Side-chain replacements in an antibody Fv modelled against a YdaS family protein

The target is a YdaS family helix-turn-helix protein from Terasakiella, or possibly one domain of it: MNDHLKEQAQQALKKALEPRGMKAAVSRAVGITIAAVSKWPVCPDEHVATVENVTGVSRQVLRPDLAEIFGKPPSAAE

The starting binder is an antibody Fv with heavy and light variable domains: VH: EVKLEESGGGLVQPGGSMKLSCAASGFTFSKHIMDWVRQSPEKGLEWVAEIINEKSPGAIHYAESVKGRFTVSRDDSKSSVYLQMNSLRAEDTGIYYCSGDGFEYWGQGTLVTVSA VL: QVVLTQSPGIMSASPGEKVTITCSASSSIDEVYWFQQKPGTSPKLWIYSTSKLESGVPARFRGSGSGTSYSLTISRMEAEDAATYYCQQTGALPITFGGGTKLEIK

Predicted starting complex, target first:
Amino acid sequence: MNDHLKEQAQQALKKALEPRGMKAAVSRAVGITIAAVSKWPVCPDEHVATVENVTGVSRQVLRPDLAEIFGKPPSAAE
Amino acid sequence: EVKLEESGGGLVQPGGSMKLSCAASGFTFSKHIMDWVRQSPEKGLEWVAEIINEKSPGAIHYAESVKGRFTVSRDDSKSSVYLQMNSLRAEDTGIYYCSGDGFEYWGQGTLVTVSA
Amino acid sequence: QVVLTQSPGIMSASPGEKVTITCSASSSIDEVYWFQQKPGTSPKLWIYSTSKLESGVPARFRGSGSGTSYSLTISRMEAEDAATYYCQQTGALPITFGGGTKLEIK
Repeated sequence: MNDHLKEQAQQALKKALEPRGMKAAVSRAVGITIAAVSKWPVCPDEHVATVENVTGVSRQVLRPDLAEIFGKPPSAAE
Repeated sequence: EVKLEESGGGLVQPGGSMKLSCAASGFTFSKHIMDWVRQSPEKGLEWVAEIINEKSPGAIHYAESVKGRFTVSRDDSKSSVYLQMNSLRAEDTGIYYCSGDGFEYWGQGTLVTVSA
Repeated sequence: QVVLTQSPGIMSASPGEKVTITCSASSSIDEVYWFQQKPGTSPKLWIYSTSKLESGVPARFRGSGSGTSYSLTISRMEAEDAATYYCQQTGALPITFGGGTKLEIK
């Protein structure tokens, strides 16, 4: 991940978790502590879908580095 | 100045239904977690339901005591949150508060009395 | 569920006294919130994230603790501090409150 995309991902996560109580909501859904969520430098690959589902912030915004790789979001059970 | 105003409370018989509303102003409603909390002399403060956003199915949670009977919803275009209460019981009696922004803001409460 | 037990249930303090209210969790949690409630009014957020005072809360209030043991302390009781105080946890579902501590002025 280049420095520009890393900075974007860091800012996106910071904004997604900014509302009061959002870190707690994410920590419950992921199954880790609030302290652990607070230490994330970017949204972890394995939790992007969960964080999107809780916060309403899209995976392409949370991880712009992965959005360029995918081109499209993965199909759910369509 | 943030304001939350609950409405829709009153007297209802056991087994009945009631819908509470909470109108918000003075903050960006769509960004904020909204909760319902009730208060009674017997149980004190009891969390009822939470709705994190309008879009995500993982954004809604209920206390076990109300699951399957109560439905929380929100309409961000109207800055409002709702609580549909069905199959009401005497133990649902209490003051119902709308709380916003992770419990930072509270309305005045609306009284729900479930009595035969 | 995480049960929060507050102690004492009721207490009185004279002006200028140090007051300590405790909140004990049935299992380890990351943080608690504290709410102040006066008769006929709704709860007010008072302390968030264990130790951070909400805007407008007097500096004589202090929150502390970790794990299963948390407290709210008033360094010097004032008459306006008479209220019921509730702790809350939001780190586990269901979200739970303590039973409250009614603080009275002597």

The site on the target comprises a loop from Pro19 to Gly21, the following helix bearing Met22 and Arg28, a helix start at Thr33 to Ala35, and a helix end from Glu52 to Gly56. Residues are numbered sequentially along each chain, not by an antibody scheme. Those called heavy or light belong to the binder, and all others to the target. Every structure and binding outcome here is an in silico prediction, not a measurement. Each mutant is compared with its parent, the leading design at that point, which is retained unless the mutant improves on it.

Light T90R alters a CDR-L3 threonine whose backbone hydrogen-bonds to Arg28. The mutant scores level with the parent and is set aside. The bond persists, as expected of a main-chain interaction, while light Arg90 reaches Ala24 and heavy Asp101 engages Arg20. Why these additions bring no gain is unclear.

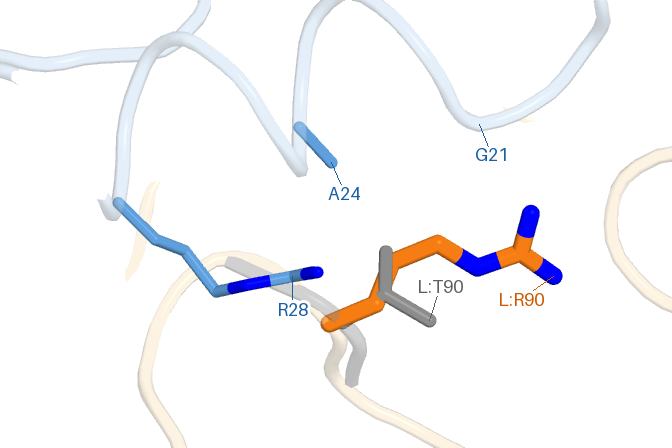
Light T90R near target Gly21, Ala24 and Arg28, with the old side chain gray, the new one orange and target residues blue. The close-ups each come from a single predicted structure, whose polar contacts are dashed; the text goes by what most predictions agree on, which may be fewer bonds.

Light D30L replaces a CDR-L1 aspartate that lies against Thr33 and Ile34 and hydrogen-bonds to the backbone of Ile34 and Ala35. Predicted binding is weaker. Leucine touches Ile34 and Ala35 without those bonds, and light Glu31 loses Ile34. The exposed amides at a helix start probably need an acceptor, which leucine cannot supply.

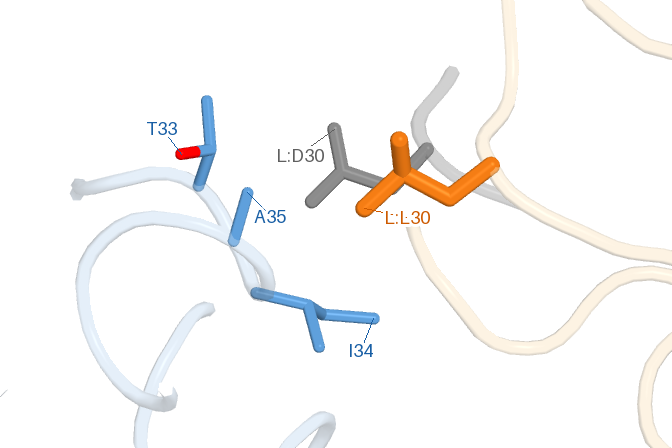
Light D30L beside target Thr33, Ile34 and Ala35.

Heavy I52Y, light G91Y and light L93H come together. In the parent, heavy Ile52 rests on Met22 and Val54, light Gly91 grazes Ser27, Arg28 and Ile34, and light Leu93 lies along Arg28. The mutant scores far below the parent and cannot be placed reliably on the target. The new rings may crowd the interface, but none can be singled out.

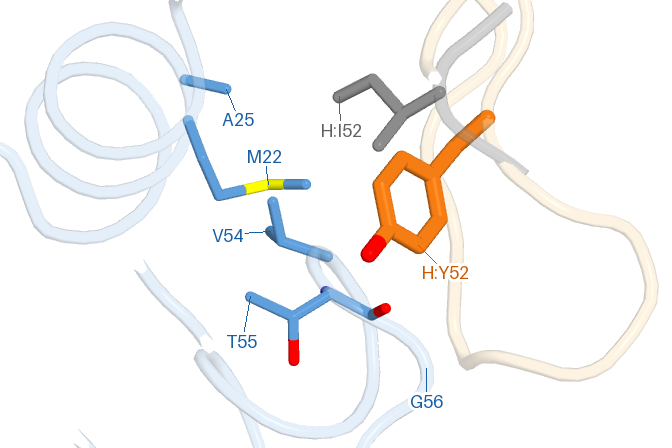
Heavy I52Y, overlaid on the parent's pose, with target Met22, Ala25, Val54, Thr55 and Gly56.

Light D30E lengthens the aspartate at the Thr33 to Ala35 helix start by a methylene group. This mutant is predicted to bind more tightly and becomes the parent. Glutamate keeps the same contacts and backbone bonds, so these do not explain the gain, although its longer reach may ease the bonding geometry.

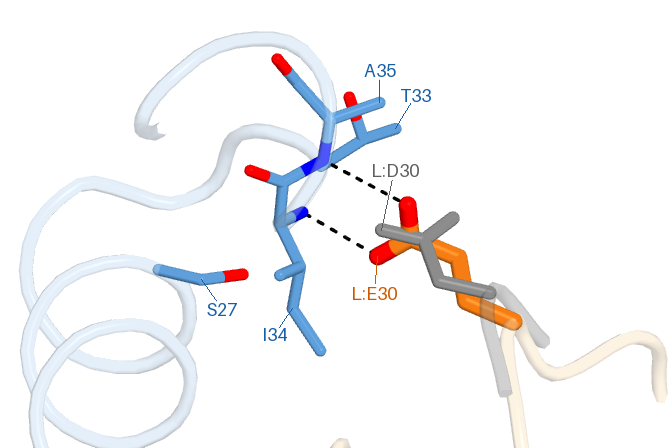
Light D30E with target Ser27, Thr33, Ile34 and Ala35.

In CDR-H2, heavy S56N replaces a serine that touches target Asn53 and hydrogen-bonds to its backbone. Predicted binding is essentially unchanged, and serine stays. Asparagine preserves both interactions and adds a bond to the Glu52 backbone, which perhaps only repays the cost of displacing water.

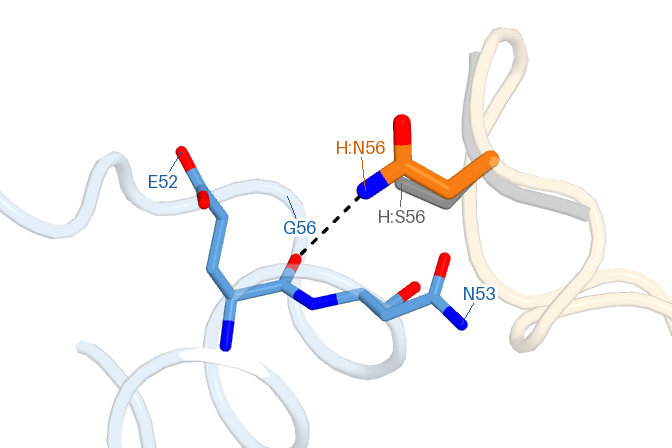
Heavy S56N with target Glu52, Asn53 and Gly56.

The next mutant combines heavy I52V, heavy D101K and light E30Y. The original residues respectively cover Met22 and Val54, skim Arg20, and bond to the Ile34 and Ala35 backbone. Predicted binding is much weaker, and no dependable pose emerges. Reduced hydrophobic cover, a positive charge near Arg20 and loss of the carboxylate at the helix start could each contribute.

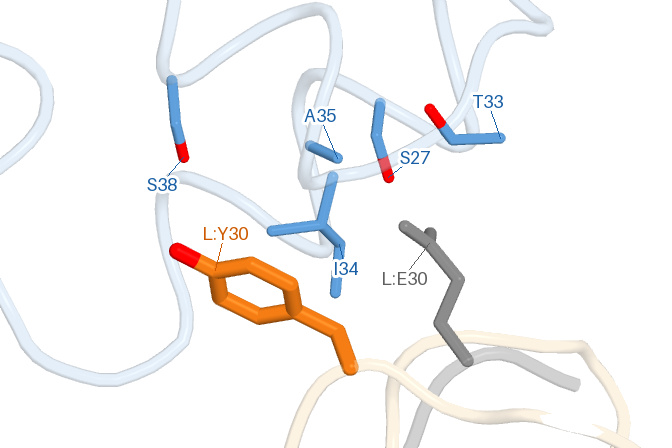
Light E30Y with target Ser27, Thr33, Ile34, Ala35 and Ser38.

Light A92S adds a hydroxyl to an alanine at the fringe of Arg28. The mutant scores about the same as the parent and is not kept. Serine makes equally slight contact, suggesting that either small side chain serves here.

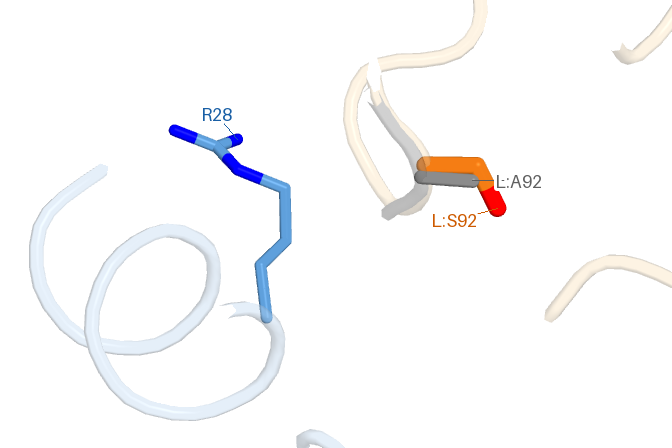
Light A92S beside target Arg28.

Heavy E50R, N53S and G102T alter, in turn, a salt bridge to Arg28, a hydrogen bond to the Val54 backbone and a glycine just within reach of Arg20. The result falls far below the parent, with the position of the Fv left uncertain. Repulsion between heavy Arg50 and target Arg28 is plausible, although either accompanying replacement could also be responsible.

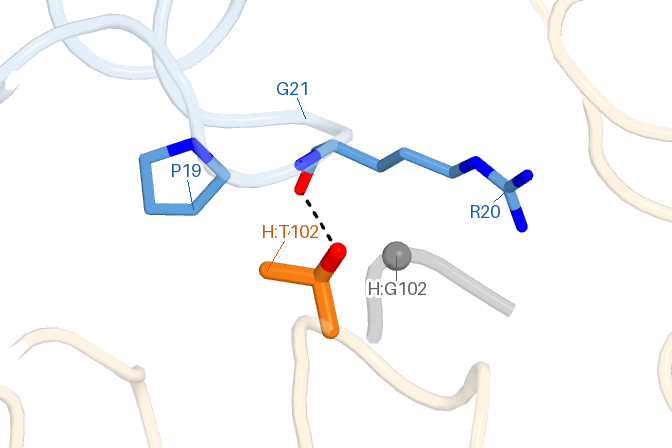
Heavy G102T with target Pro19, Arg20 and Gly21.

Heavy D101E is tested with light Y48V and L93F. Heavy Asp101 only brushes Arg20, the framework residue light Tyr48 lies against it, and light Leu93 meets Arg28. The mutant is predicted to bind much more weakly. Heavy Glu101 now presses against Arg20 and light Phe93 retains Arg28, but light Val48 scarcely reaches Arg20 and light Glu31 loses Ile34. Removing an aromatic face from beside the arginine may be costly, though that effect is not isolated.

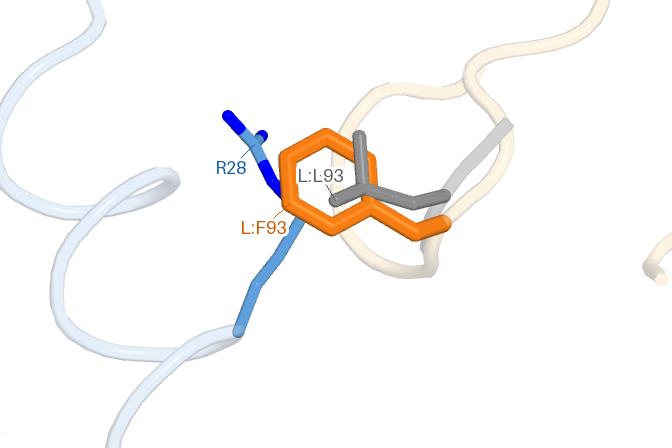
Light L93F beside target Arg28.

Heavy G102I changes only the CDR-H3 glycine at the edge of Arg20. It scores far below the parent. Isoleucine contacts Gly21, but heavy Ile33 loses Met22 and the salt bridge from light Glu54 to Arg20 disappears. The side chain probably wedges against the target loop and displaces its neighbours.

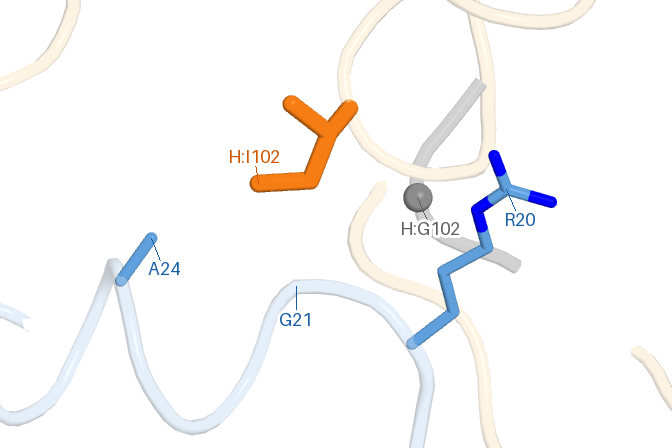
Heavy G102I with target Arg20, Gly21 and Ala24.

Heavy S56Y puts an aromatic residue in place of the serine bonded to the backbone of target Asn53. The mutant scores above the parent and succeeds it. Tyrosine hydrogen-bonds to Glu52 and spreads across target Glu52, Asn53 and Gly56. Heavy Asn53 also gains contact with Gly56 and a bond to the backbone of target Asn53. The ring seems to cover this helix end more fully than serine or asparagine can.

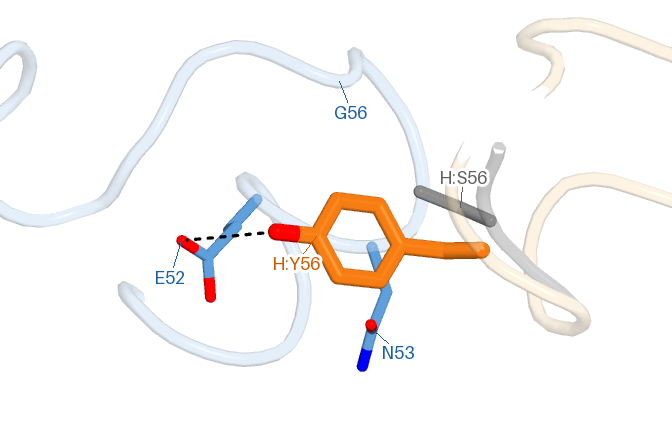
Heavy S56Y with target Glu52, Asn53 and Gly56.

Heavy K31Q and G102N are combined with light L93F. Heavy Lys31 sits near the like charge of Lys15, heavy Gly102 borders Arg20, and light Leu93 contacts Arg28. Predicted binding weakens sharply. Heavy Gln31 grazes Pro19, heavy Asn102 meets Arg20 and Gly21, light Phe93 keeps Arg28, and heavy Asn53 loses Gly56. Any relief of repulsion is apparently outweighed, perhaps by crowding at heavy 102, although light Phe93 may share the blame.

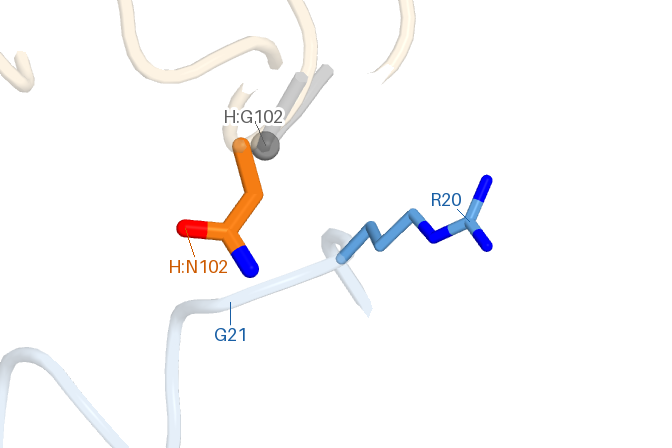
Heavy G102N with target Arg20 and Gly21.

Heavy E50Y, heavy G102Q and light G91Y replace the glutamate paired with Arg28 and the glycines that skirt Arg20 and Arg28, respectively. This mutant scores well below the parent, and its binding mode is unresolved. The lost charge pair and the added bulk are both credible causes.

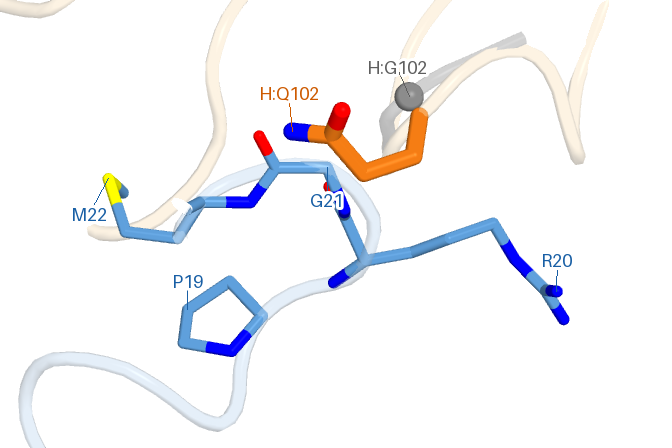
Heavy G102Q, overlaid on the parent's pose, with target Pro19, Arg20, Gly21 and Met22.

Heavy G102V introduces a compact branched side chain where glycine hardly meets Arg20. The mutant is predicted to bind far more weakly. Valine contacts Arg20 and Gly21, but heavy Asn53 loses Gly56, light Glu31 loses Ile34 and light Leu45 loses Arg20. Such scattered losses suggest that a side chain here shifts the whole Fv, or disturbs a loop shape that depends on glycine.

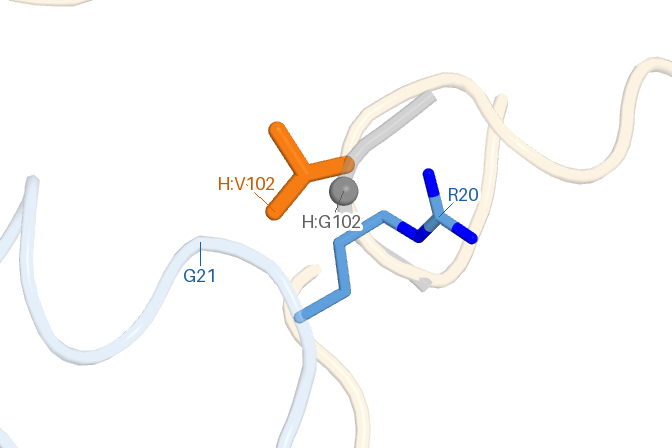
Heavy G102V with target Arg20 and Gly21.

Heavy N53V, Y56T and G58F all lie in CDR-H2. The asparagine bonds to the backbone of target Asn53 and Val54 and touches Gly56, the tyrosine covers target Glu52, Asn53 and Gly56, and the glycine lightly meets target Asn53 and Val54. A large drop in predicted binding follows. Heavy Val53 touches only Thr55, heavy Thr56 bonds to the backbone of target Asn53, and heavy Phe58 leans on that residue. These contacts probably cannot replace the asparagine's bonds and the tyrosine's coverage.

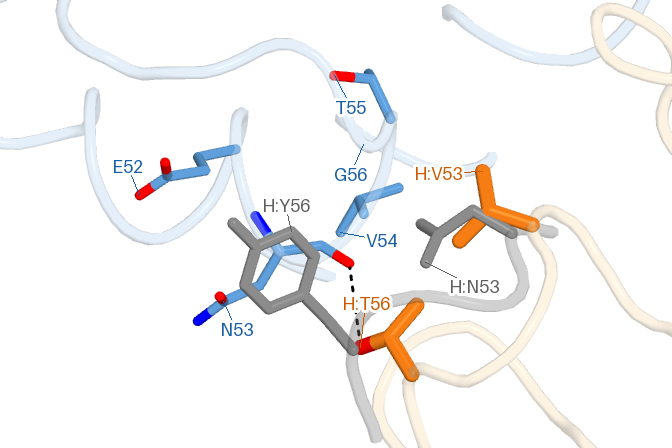
Heavy N53V and Y56T with target Glu52, Asn53, Val54, Thr55 and Gly56.

Heavy G58Y accompanies light E54D and T90L. The glycine borders target Asn53 and Val54, the glutamate pairs with Arg20, and the threonine bonds through its backbone to Arg28. The mutant scores below the parent. Both light-chain interactions survive, heavy Tyr58 rests on target Asn53, and Arg20 gains light Tyr33 while losing close contact with heavy Glu104. The shorter acid may reposition Arg20, but the cause is not established.

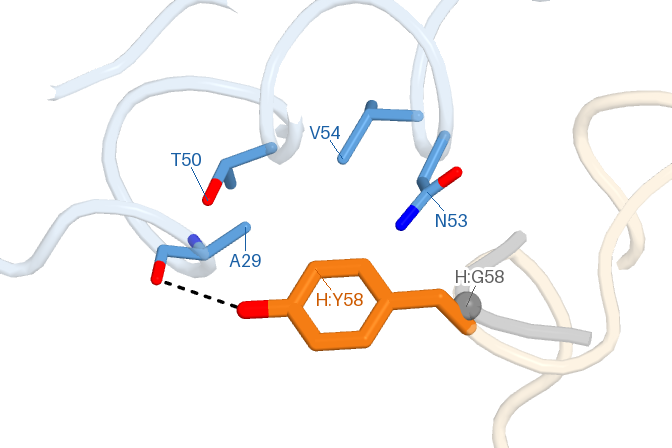
Heavy G58Y with target Ala29, Thr50, Asn53 and Val54.

Heavy G58A, heavy D101V and light K52N replace residues with little direct involvement. The glycine skims target Asn53 and Val54, the aspartate skims Pro19 and Arg20, and the lysine has no consistent partner. Predicted binding is tighter, and all three replacements pass into the new parent. Heavy Ala58 and Val101 remain marginal contacts and light Asn52 stays clear of the target, but heavy His32 now lies against Pro19. A subtle settling of the loops is possible, though no single replacement can be credited.

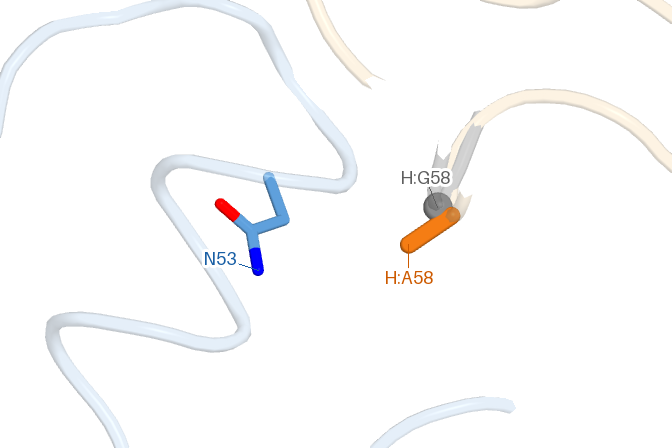
Heavy G58A beside target Asn53.

Heavy N53V, now alone, removes the asparagine that touches Gly56 and bonds to the backbone of target Asn53 and Val54. The mutant scores far below the parent. Valine keeps the Gly56 contact but forms neither bond, and heavy Lys55 loses its own bond to the Gly56 backbone. The carbonyls at this helix end probably need a side-chain donor, which may also help explain the earlier mutant containing heavy Val53.

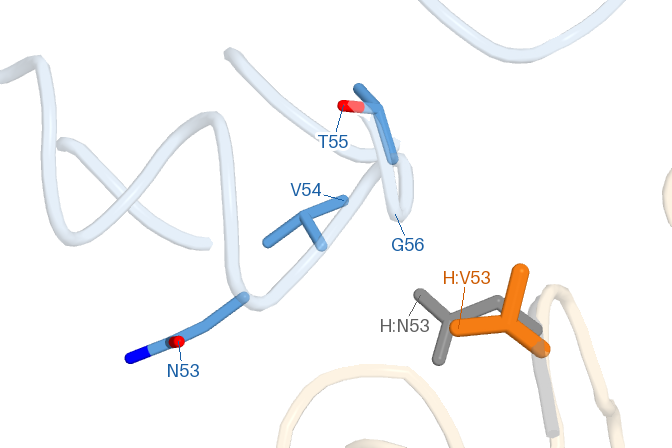
Heavy N53V with target Asn53, Val54, Thr55 and Gly56.

The best design overall carries heavy S56Y, G58A and D101V with light D30E and K52N. It is predicted to bind far more tightly than the starting Fv, through a confidently modelled interface: VH: EVKLEESGGGLVQPGGSMKLSCAASGFTFSKHIMDWVRQSPEKGLEWVAEIINEKYPAAIHYAESVKGRFTVSRDDSKSSVYLQMNSLRAEDTGIYYCSGVGFEYWGQGTLVTVSA VL: QVVLTQSPGIMSASPGEKVTITCSASSSIEEVYWFQQKPGTSPKLWIYSTSNLESGVPARFRGSGSGTSYSLTISRMEAEDAATYYCQQTGALPITFGGGTKLEIK

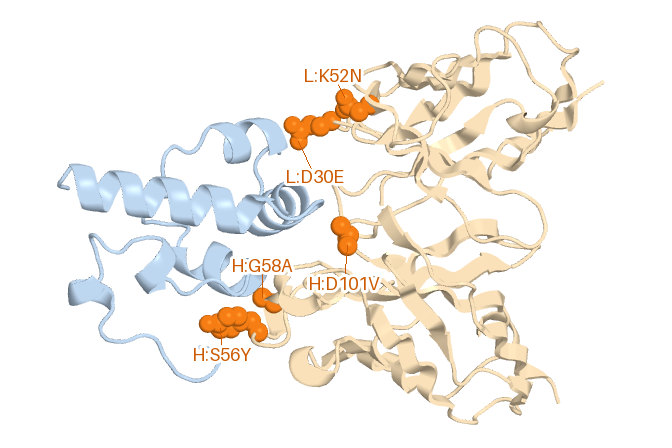
The final complex, with the target pale blue, the binder pale orange and side chains that differ from the start shown as orange spheres.

The predictions favor a binder that satisfies the target's exposed backbone. The helix start at Ile34 and Ala35 suits a carboxylate at light 30, preferably glutamate. The helix end from Glu52 to Gly56 suits the amide of heavy Asn53 and the hydroxyl-bearing ring of heavy Tyr56, supported by heavy Lys55.

The modelled interface also surrounds the target's arginines with acids and nonpolar surfaces. Arg20 pairs with heavy Glu104 and light Glu54 beside light Tyr48, while Arg28 meets heavy Glu50, light Leu93 and the backbone of light Thr90. Heavy Ile33 and Ile52 cover Gly21, Met22 and Val54 between them, and heavy His32 meets Pro19. These positions are less firmly established, since most are altered only in combination or not at all.

The clearest changes to avoid are replacing heavy Gly102, which scores poorly in every mutant that does so, and exchanging the hydrogen-bonding groups at heavy 53 or light 30 for aliphatic ones. Against this target, the predictions favor added bulk only where it leaves the surrounding interactions intact.